Biochemist: The target is a PRC-barrel domain-containing protein from Methylobacteriaceae, and the binder a 70-residue minibinder.
Target: MRFQELAKVVTSALGLYGFSVCAGLAQDQPGAANPLVTRQGADTQAKPLEPDLFYRGWRARLLLGQPVTDRHADQQIGTVRDIIVDANGRAAALVVESSGPVYLPQAVYRIPWKNIDLTPYRSGLVVDPPSRDPHRFGLFPGSESVDTLPREFRLSEILGDYARLRTGYGYGIVTDAIFTLDGRLSAVLVSRHAASGGQTMAFPFLGTQGPWDPGMSYYGLPFVTDRQADAAGLKVDPHRFNDAAL
Starting binder: MSAEERMYLIGRMHDLFESVEKKLDNKEDRREFYRLKQKFKKIALNDDATFEDFRNFAKEFLKFANKALS

Predicted structure:
């Protein structure tokens, strides 16, 4: 099946499920679920990203899928599945899926952020879990979801989301996030539509009380137009990141 | 598949997710919808994902949607 045929199938399905498809330019028109006025919670003023500070941060996707070593066992215990962010925008915990046999295979562990050595000295992460007994720390039996505290969220709730302007127009896809060295979620990276230049743009993370919250089906940007967003965002040069700072 | 085509499909799939989600009326369908949406986001974030990966997902999702909204 060619791209044009798949695009027609998806577009036809949109018509079946009550989405009004306007002319081609309107295909990215807003969903009915996001009137701008109703999402104006707290004041969302944010300072522009400072490029030098921005590039000193670390990219969250470089952490996902990384091997995790238990410091005391000097053995890989699993891989990074997710990052939990708290209500204050700080990385709260690492979610690790065990590959066995040191820990329970396919078990999922929540490791507090304070127990993680982010200084790379191998091709992975080193953790110092609060107990060497899997029954004594962050163990989630079976294949269940990871426990979160109230107003916590998983970073995977943002990554891969469609990013929309306040008008509901599509702007791009959330491809990554930036944490400061001290563990604050500082920015969200959005890859623009190719028709708009294909540029990756970074925007300050505005918390969960602004244009986005964890219950939304997309990532909300505080801008009315593409031009306003382009002017406010930082154009990302991926070669400026220091990958060794992870 | 070109980056332009990829982004267009991703945008249309998210419009479809939003439309379908609004019409779901039980916990089992909402749970399956969430699972499928997360599966798609992994495909969308995978730079090596092929057109076949997107096509197979679209078929799977539409089968779910037709069943859930019939």
């Amino acid at each position: 099946m060619r791209f044009q045929e798949l695009a027609k199938v998806v577009t036809s399905a949109l018509g079946l499920y009550g989405f009004s498809v306007c002319a081609g330019l309107a295909q990215d028109q807003p969903g009915a679920a996001n009137p701008l006025v109703t999402r104006q919670g707290a004041d969302t003023q944010a300072k522009p990203l400072e490029p030098d500070l921005f590039y000193r941060g670390w990219r969250a996707r470089l952490l996902l899928g990384q091997p995790v070593t238990d410091r005391h066992a000097d053995q890989q215990i699993g891989t990074v599945r997710d990052i939990i962010v708290d209500a204050n925008g700080r990385a709260a915990a690492l979610v690790v899926e065990s590959s066995g046999p040191v820990y329970l295979p396919q078990a999922v562990y929540r490791i507090p952020w304070k127990n993680i050595d982010l200084t790379p000295y191998r091709s992975g992460l080193v953790v110092d879990p609060p107990s060497r007994d899997p029954h004594r720390f962050g163990l989630f039996p079976g294949s269940e979801s990871v426990d979160t505290l109230p107003r916590e969220f998983r970073l995977s709730e943002i990554l891969g989301d469609y990013a929309r302007l306040r008008t509901g127009y599509g702007y791009g896809i959330v491809t990554d996030a930036i944490f400061t060295l001290d563990g604050r979620l500082s920015a969200v990276l959005v890859s623009r539509h190719a028709a708009s230049g294909g540029q990756t743009m970074a925007f300050p993370f505005l918390g969960t009380q602004g244009p986005w919250d964890p219950g939304m089906s997309y990532y909300g940007l505080p801008f009315v137009t593409d031009r306003q967003a382009d002017a406010a965002g930082l154009k990302v040069d991926p070669h400026r990141f220091n990958d060794a700072a992870l | 598949m070109s980056a332009e085509e990829r982004m267009y499909l991703i945008g249309r799939m998210h419009d479809l997710f939003e439309s379908v989600e609004k019409k779901l009326d039980n916990k089992e369908d909402r749970r399956e919808f969430y699972r499928l949406k997360q599966k798609f986001k992994k495909i969308a974030l995978n730079d090596d994902a092929t057109f076949e990966d997107f096509r197979n997902f679209a078929k799977e999702f539409l089968k779910f949607a037709n069943k859930a909204l019939s």
How does it sit?

Structural biologist: All structures and binding effects here are computed, not measured. The binder has three helices. The first lies against target Val10, Tyr162, Arg164 and Ile173, and the second against target Arg61 and the stretch from Arg154 to Asp161.

Biochemist: What do the binder mutations Arg12Lys and Arg55Lys do?

Structural biologist: Arg12 grazes target Val10, and Arg55 has no lasting partner. The pair is predicted to be tolerated. The lysines keep the same charge and marginal role, and the starting design remains the running best.

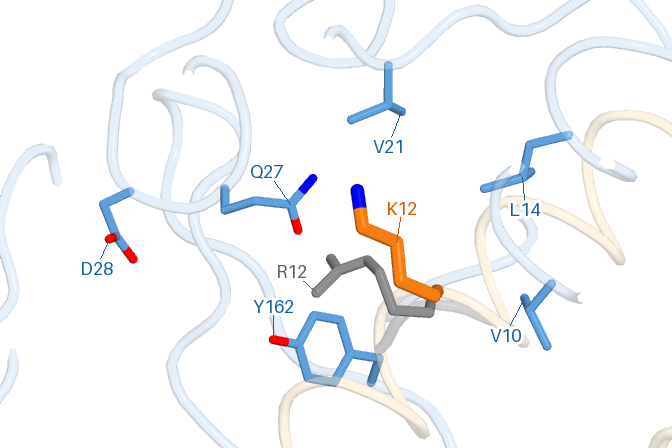
Arg12Lys near target Val10 and Leu14, with the old side chain gray, the new one orange and target residues blue. Each close-up shows one of several predicted models, with close polar atoms joined by dashes; some don't hold up in repeat predictions, and the text doesn't count them.

Biochemist: Glu5Leu with Lys41Ala?

Structural biologist: Glu5 has no steady contact. Lys41, in helix 2, forms a salt bridge with target Asp161 and hydrogen bonds to the backbone of target Ser156, Glu157 and Leu159. This mutant is less likely to bind, by the model, and cannot be placed reliably. Losing that polar network may be responsible.

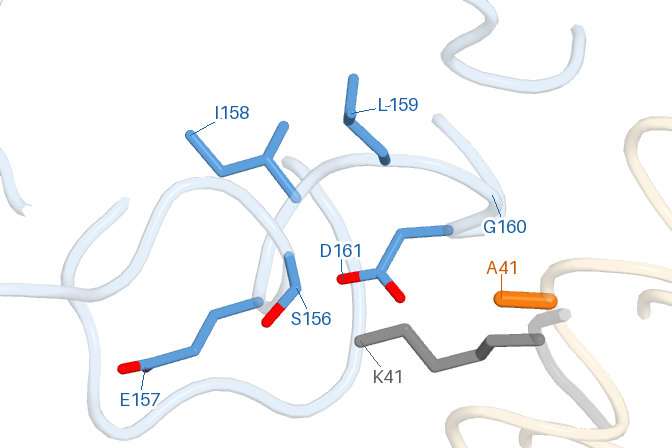
Lys41Ala beside target Ser156 through Asp161.

Biochemist: Tyr34Trp and Leu45Ile?

Structural biologist: In helix 2, Tyr34 hydrogen-bonds to target Arg154, and Leu45 rests against target Arg61, Gly160 and Thr175. These are predicted to be tolerated, leaving the running best unchanged. Trp34 loses its bond while the Ile45 backbone gains one to target Arg61, perhaps an even trade.

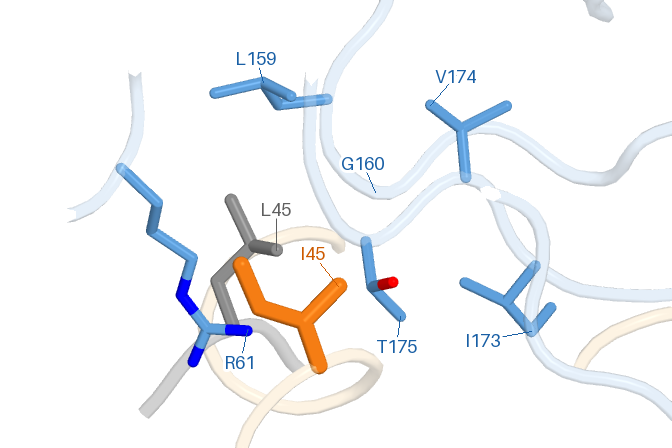
Leu45Ile with target Arg61, Gly160 and Thr175.

Biochemist: Glu4Asp plus Ser19Asp?

Structural biologist: Both are in helix 1, where Glu4 brushes target Ala195 and Ser19 lacks a partner. The model finds binding about as likely, so neither is kept. The binder shifts, and Asp19 meets target Arg2, Phe3 and Leu6 without evident benefit.

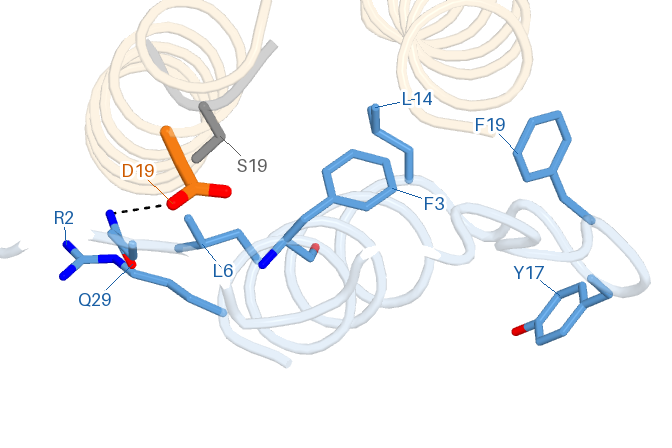
Ser19Asp with target Arg2, Phe3 and Leu6.

Biochemist: And Leu9Met with Lys41Leu?

Structural biologist: Leu9 makes no regular contact, while Lys41 holds its polar network. The combination is predicted to be very damaging, with no dependable pose. Leucine's side chain offers neither charge nor hydrogen bonds, a possible cause.

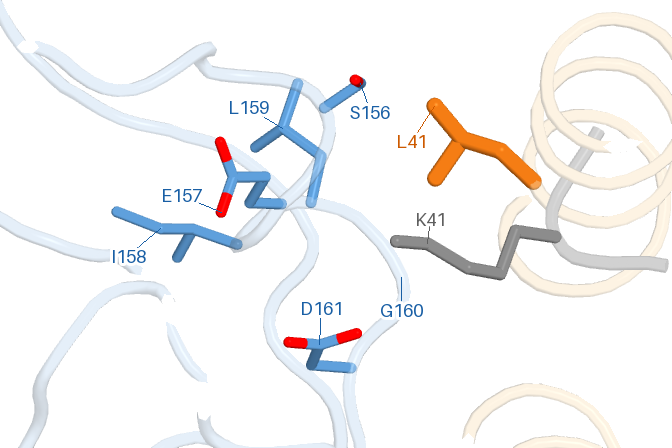
Lys41Leu beside target Leu159, Gly160 and Asp161.

Biochemist: Ser19Ala with Lys41Arg?

Structural biologist: Ser19 is free of the target, and Lys41 pairs with target Asp161. Binding becomes less likely, by the model, and the placement is uncertain. Arginine preserves the charge, so its broader tip may fit the site poorly.

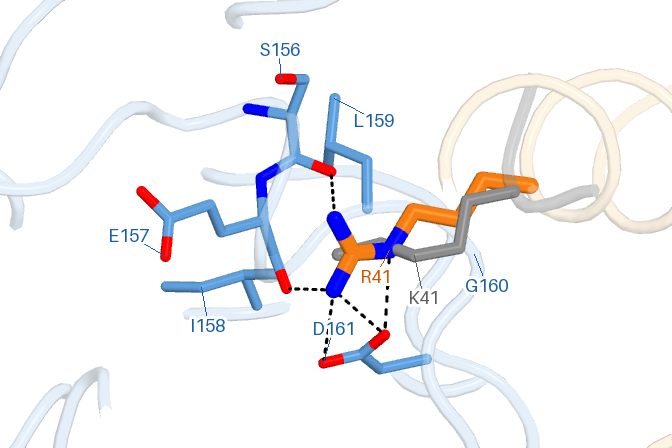
Lys41Arg near target Glu157 and Asp161.

Biochemist: Asp15Leu and Lys41Trp?

Structural biologist: The old residues form salt bridges, Asp15 with target Arg164 and Lys41 with target Asp161. This mutant is far less likely to bind, by the model. No trustworthy pose emerges, and either lost charge could contribute.

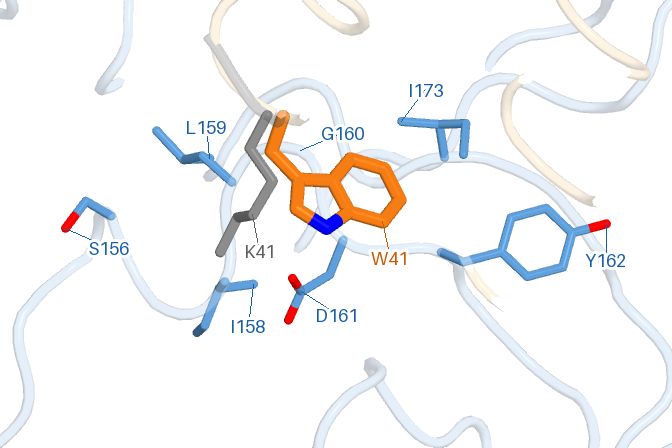
Lys41Trp laid onto the earlier design's pose, near target Gly160, Asp161 and Ile173.

Biochemist: What about Ile10Phe and Arg55Tyr?

Structural biologist: Ile10 leans on target Ile173, while Arg55 in helix 3 is unengaged. The pair is predicted to be damaging. Phe10 adds target Tyr162 and Tyr55 reaches target Leu6, so the contacts do not explain the decline.

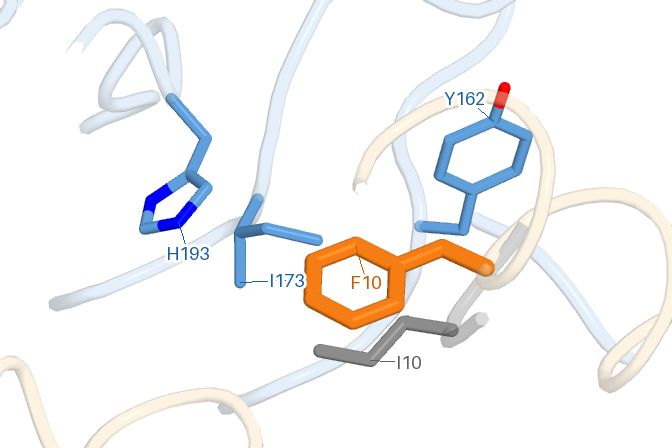
Ile10Phe with target Tyr162, Ile173 and His193.

Biochemist: His14Tyr together with Lys41Ala?

Structural biologist: His14, in helix 1, lies against target Tyr162, and Lys41 binds the backbone beside target Asp161. This is predicted to be highly advantageous and becomes the running best. The binder shifts, and Tyr14 hydrogen-bonds to the backbone of target Gly160 while contacting target Asp161, Tyr162 and Ile173. Ala41 only skims the surface. Since Lys41Ala fared poorly alongside Glu5Leu, tyrosine plausibly takes over the anchoring role, with alanine leaving it room. Neither mutation appears alone, though.

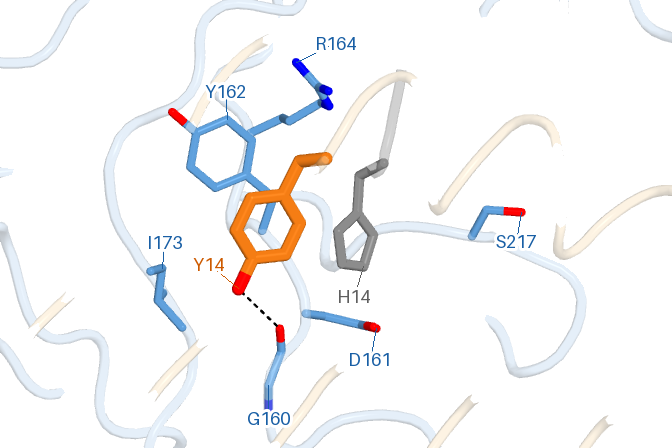
His14Tyr with target Gly160, Asp161, Tyr162 and Ile173.

Biochemist: From there, Asp15Glu and Gln38Arg?

Structural biologist: Asp15 pairs with target Arg164, and Gln38 hydrogen-bonds to target Arg61. The model makes this mutant much less likely to bind. Both interactions vanish, suggesting that glutamate has the wrong reach, or that arginine is unwelcome near another positive charge.

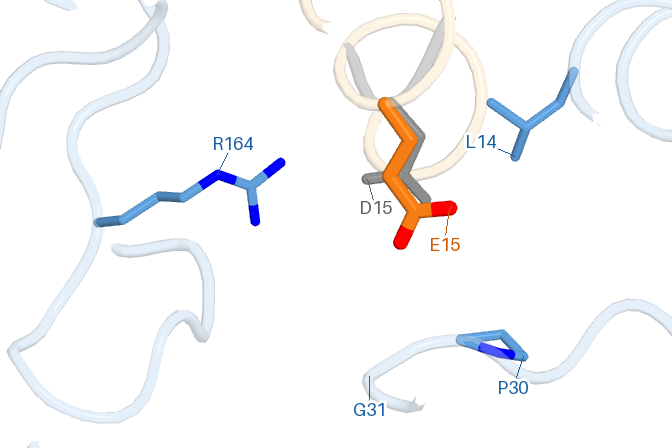
Asp15Glu with target Leu14 and Arg164.

Biochemist: Arg31Trp with Arg55Asp?

Structural biologist: Each arginine sits near a like charge, Arg31 by target Arg81 and Arg55 by target Arg2. The pair is predicted to be advantageous, giving a new running best. Trp31 spreads over target Arg81, Asp82 and Val95, while Asp55 just brushes target Leu6. Relieved repulsion at either site, or the added packing, could explain it.

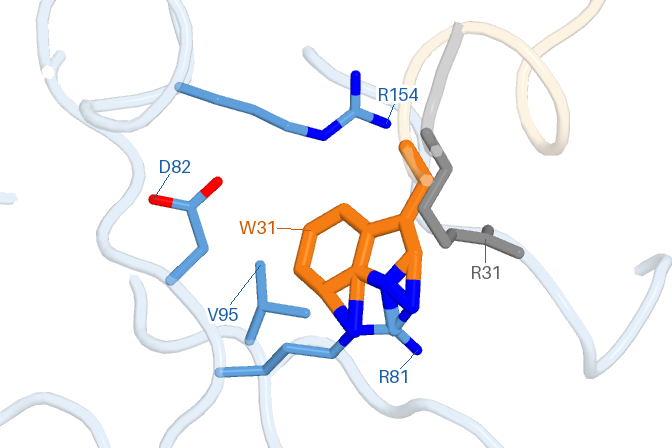
Arg31Trp with target Arg81, Asp82 and Val95.

Biochemist: Then Trp31Glu and Gln38Tyr?

Structural biologist: Trp31 covers that patch, and Gln38 contacts target Arg61 and Leu159. They are predicted to be tolerated, and the running best stands. Glu31 forms salt bridges with target Arg81 and Arg154, while Tyr38 keeps the bond to target Arg61 and adds one to the backbone of target Thr175. Position 31 seems to accept either packing or charge pairing.

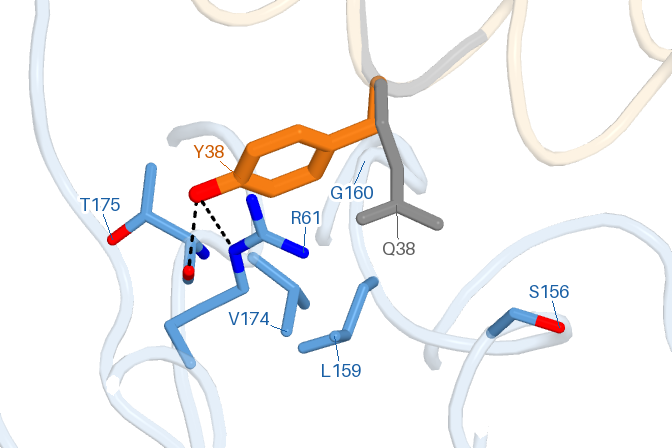
Gln38Tyr with target Arg61, Leu159 and Thr175.

Biochemist: Glu18Lys and Tyr34Met?

Structural biologist: Glu18, in helix 1, forms a salt bridge with target Arg164, and Tyr34 rests on target Ser156 and Glu157. The prediction is severely damaging. Lys18 loses the bridge and Met34 keeps only target Ser156. Reversing the charge beside an arginine is a likely contributor.

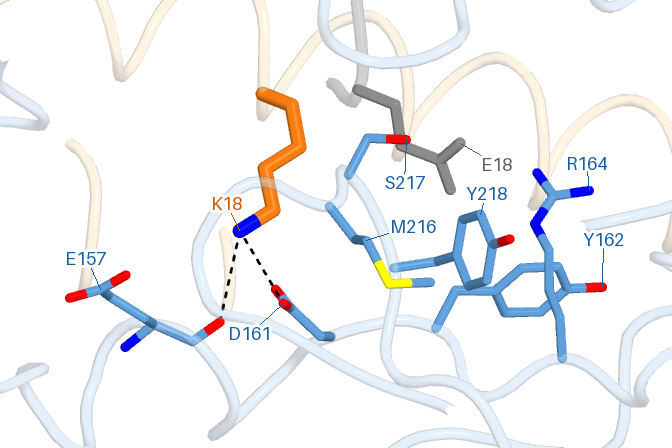
Glu18Lys with target Arg164, Ser217 and Tyr218.

Biochemist: Glu5Trp plus Ala44Phe?

Structural biologist: Glu5 contacts target Phe3, and Ala44 lightly meets target Ile173 and His193. By the model, binding is far less likely. The binder moves, with Trp5 against target Ala13, Leu14 and Tyr17, and Phe44 against target Ile173 and His193. Their bulk may force a poorer seating.

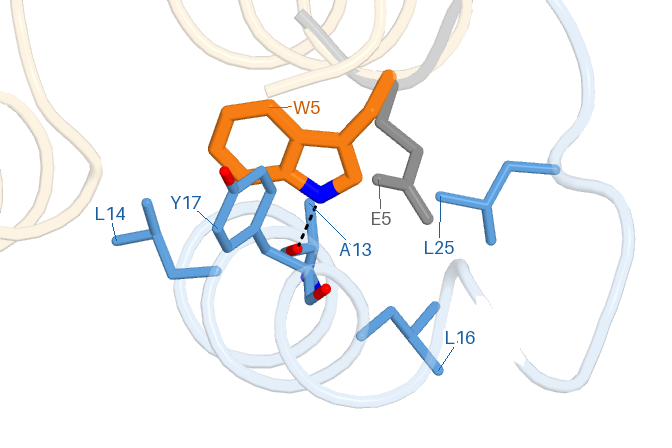
Glu5Trp, with the old binder laid onto the new pose, near target Ala13, Leu14 and Tyr17.

Biochemist: Glu18Met and Lys27Ala?

Structural biologist: Glu18 pairs with target Arg164, and Lys27 touches target Ser145. This mutant is predicted to be damaging. Met18 lies against target Met216 and Tyr218, and Ala27 hardly reaches the target. As with lysine at 18, the missing salt bridge may matter.

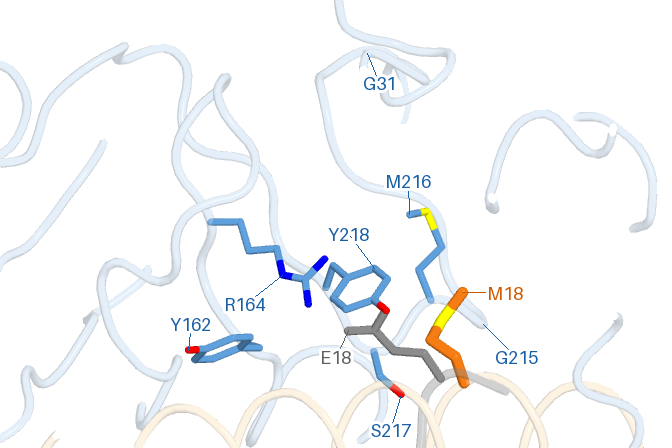
Glu18Met with target Arg164, Met216 and Tyr218.

Biochemist: Ile10Leu with Tyr14Ile?

Structural biologist: Ile10 sits against target Tyr162 and His193, and Tyr14 bonds to the backbone of target Gly160. The mutant is much less likely to bind, by the model, and has no reliable placement. Isoleucine lacks tyrosine's ring and hydroxyl, which fits an anchoring role, though Leu10 may share the blame.

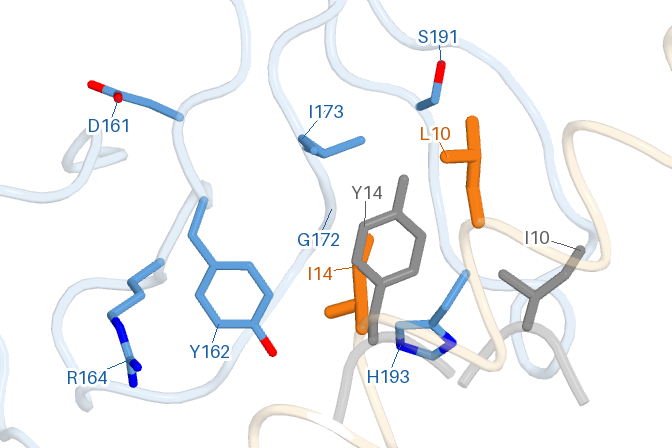
Tyr14Ile and Ile10Leu near target Asp161, Tyr162, Ile173 and His193.

Biochemist: Lys23Ile and Lys37Ala?

Structural biologist: Lys23 hydrogen-bonds to the backbone of target Tyr17. Lys37 does likewise with target Glu157 and pairs with target Asp161. Replacing both is predicted to be very damaging, and no convincing pose remains, probably because nonpolar side chains cannot supply those bonds.

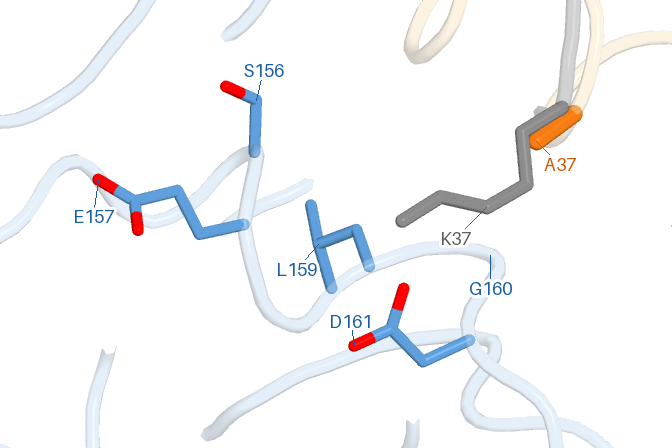
Lys37Ala with target Glu157, Gly160 and Asp161.

Biochemist: Ala44Glu and Phe54Ile?

Structural biologist: Ala44 grazes target Ile173 and His193, and Phe54 grazes target Leu6. Binding is far less likely, by the model, with the pose unresolved. Such light contacts explain little, though glutamate may crowd the interface or losing the ring may loosen the binder's fold.

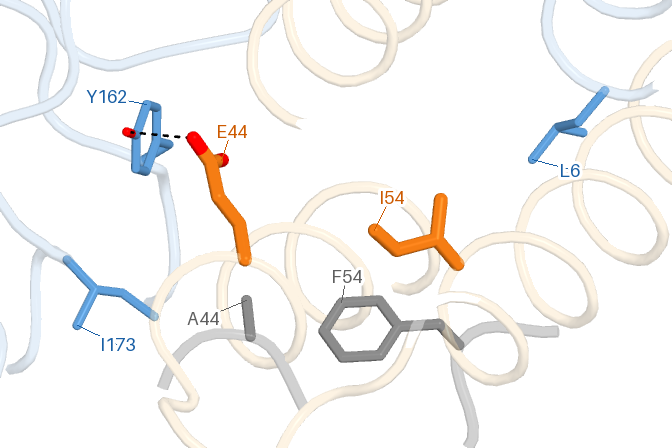
Ala44Glu and Phe54Ile near target Leu6, Tyr162 and Ile173.

Biochemist: Which design comes out best overall?

Structural biologist: The one carrying His14Tyr, Arg31Trp, Lys41Ala and Arg55Asp. It is predicted to be far more likely to bind than the start, with a confidently modelled interface.
Final binder: MSAEERMYLIGRMYDLFESVEKKLDNKEDRWEFYRLKQKFAKIALNDDATFEDFDNFAKEFLKFANKALS

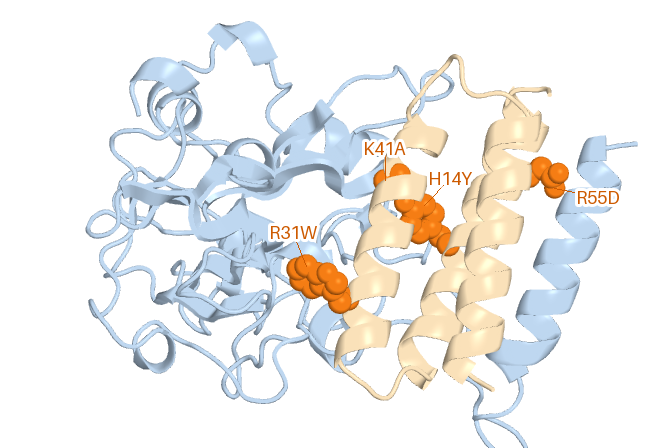
The final complex, with the target pale blue, the binder pale orange and the side chains that differ from the start as orange spheres.

Biochemist: So what does this target want?

Structural biologist: The predictions favor binder Tyr14, paired with a small Ala41, against target Gly160 through Tyr162. Around it they favor matched charges, with Asp15 and Glu18 facing target Arg164 and Lys37 facing target Asp161. Position 38 suits a hydrogen-bonding partner for target Arg61, and position 31 takes tryptophan or glutamate. Nonpolar binder residues such as Leu9, Met13, Leu16 and Phe51 cover the target's N-terminal helix, while Lys23 holds the backbone of target Tyr17.

The predictions disfavor positive charges beside target arginines, larger residues at 44, and removing Lys41 without Tyr14 present. Because the mutations come in pairs, each single-position preference remains an inference.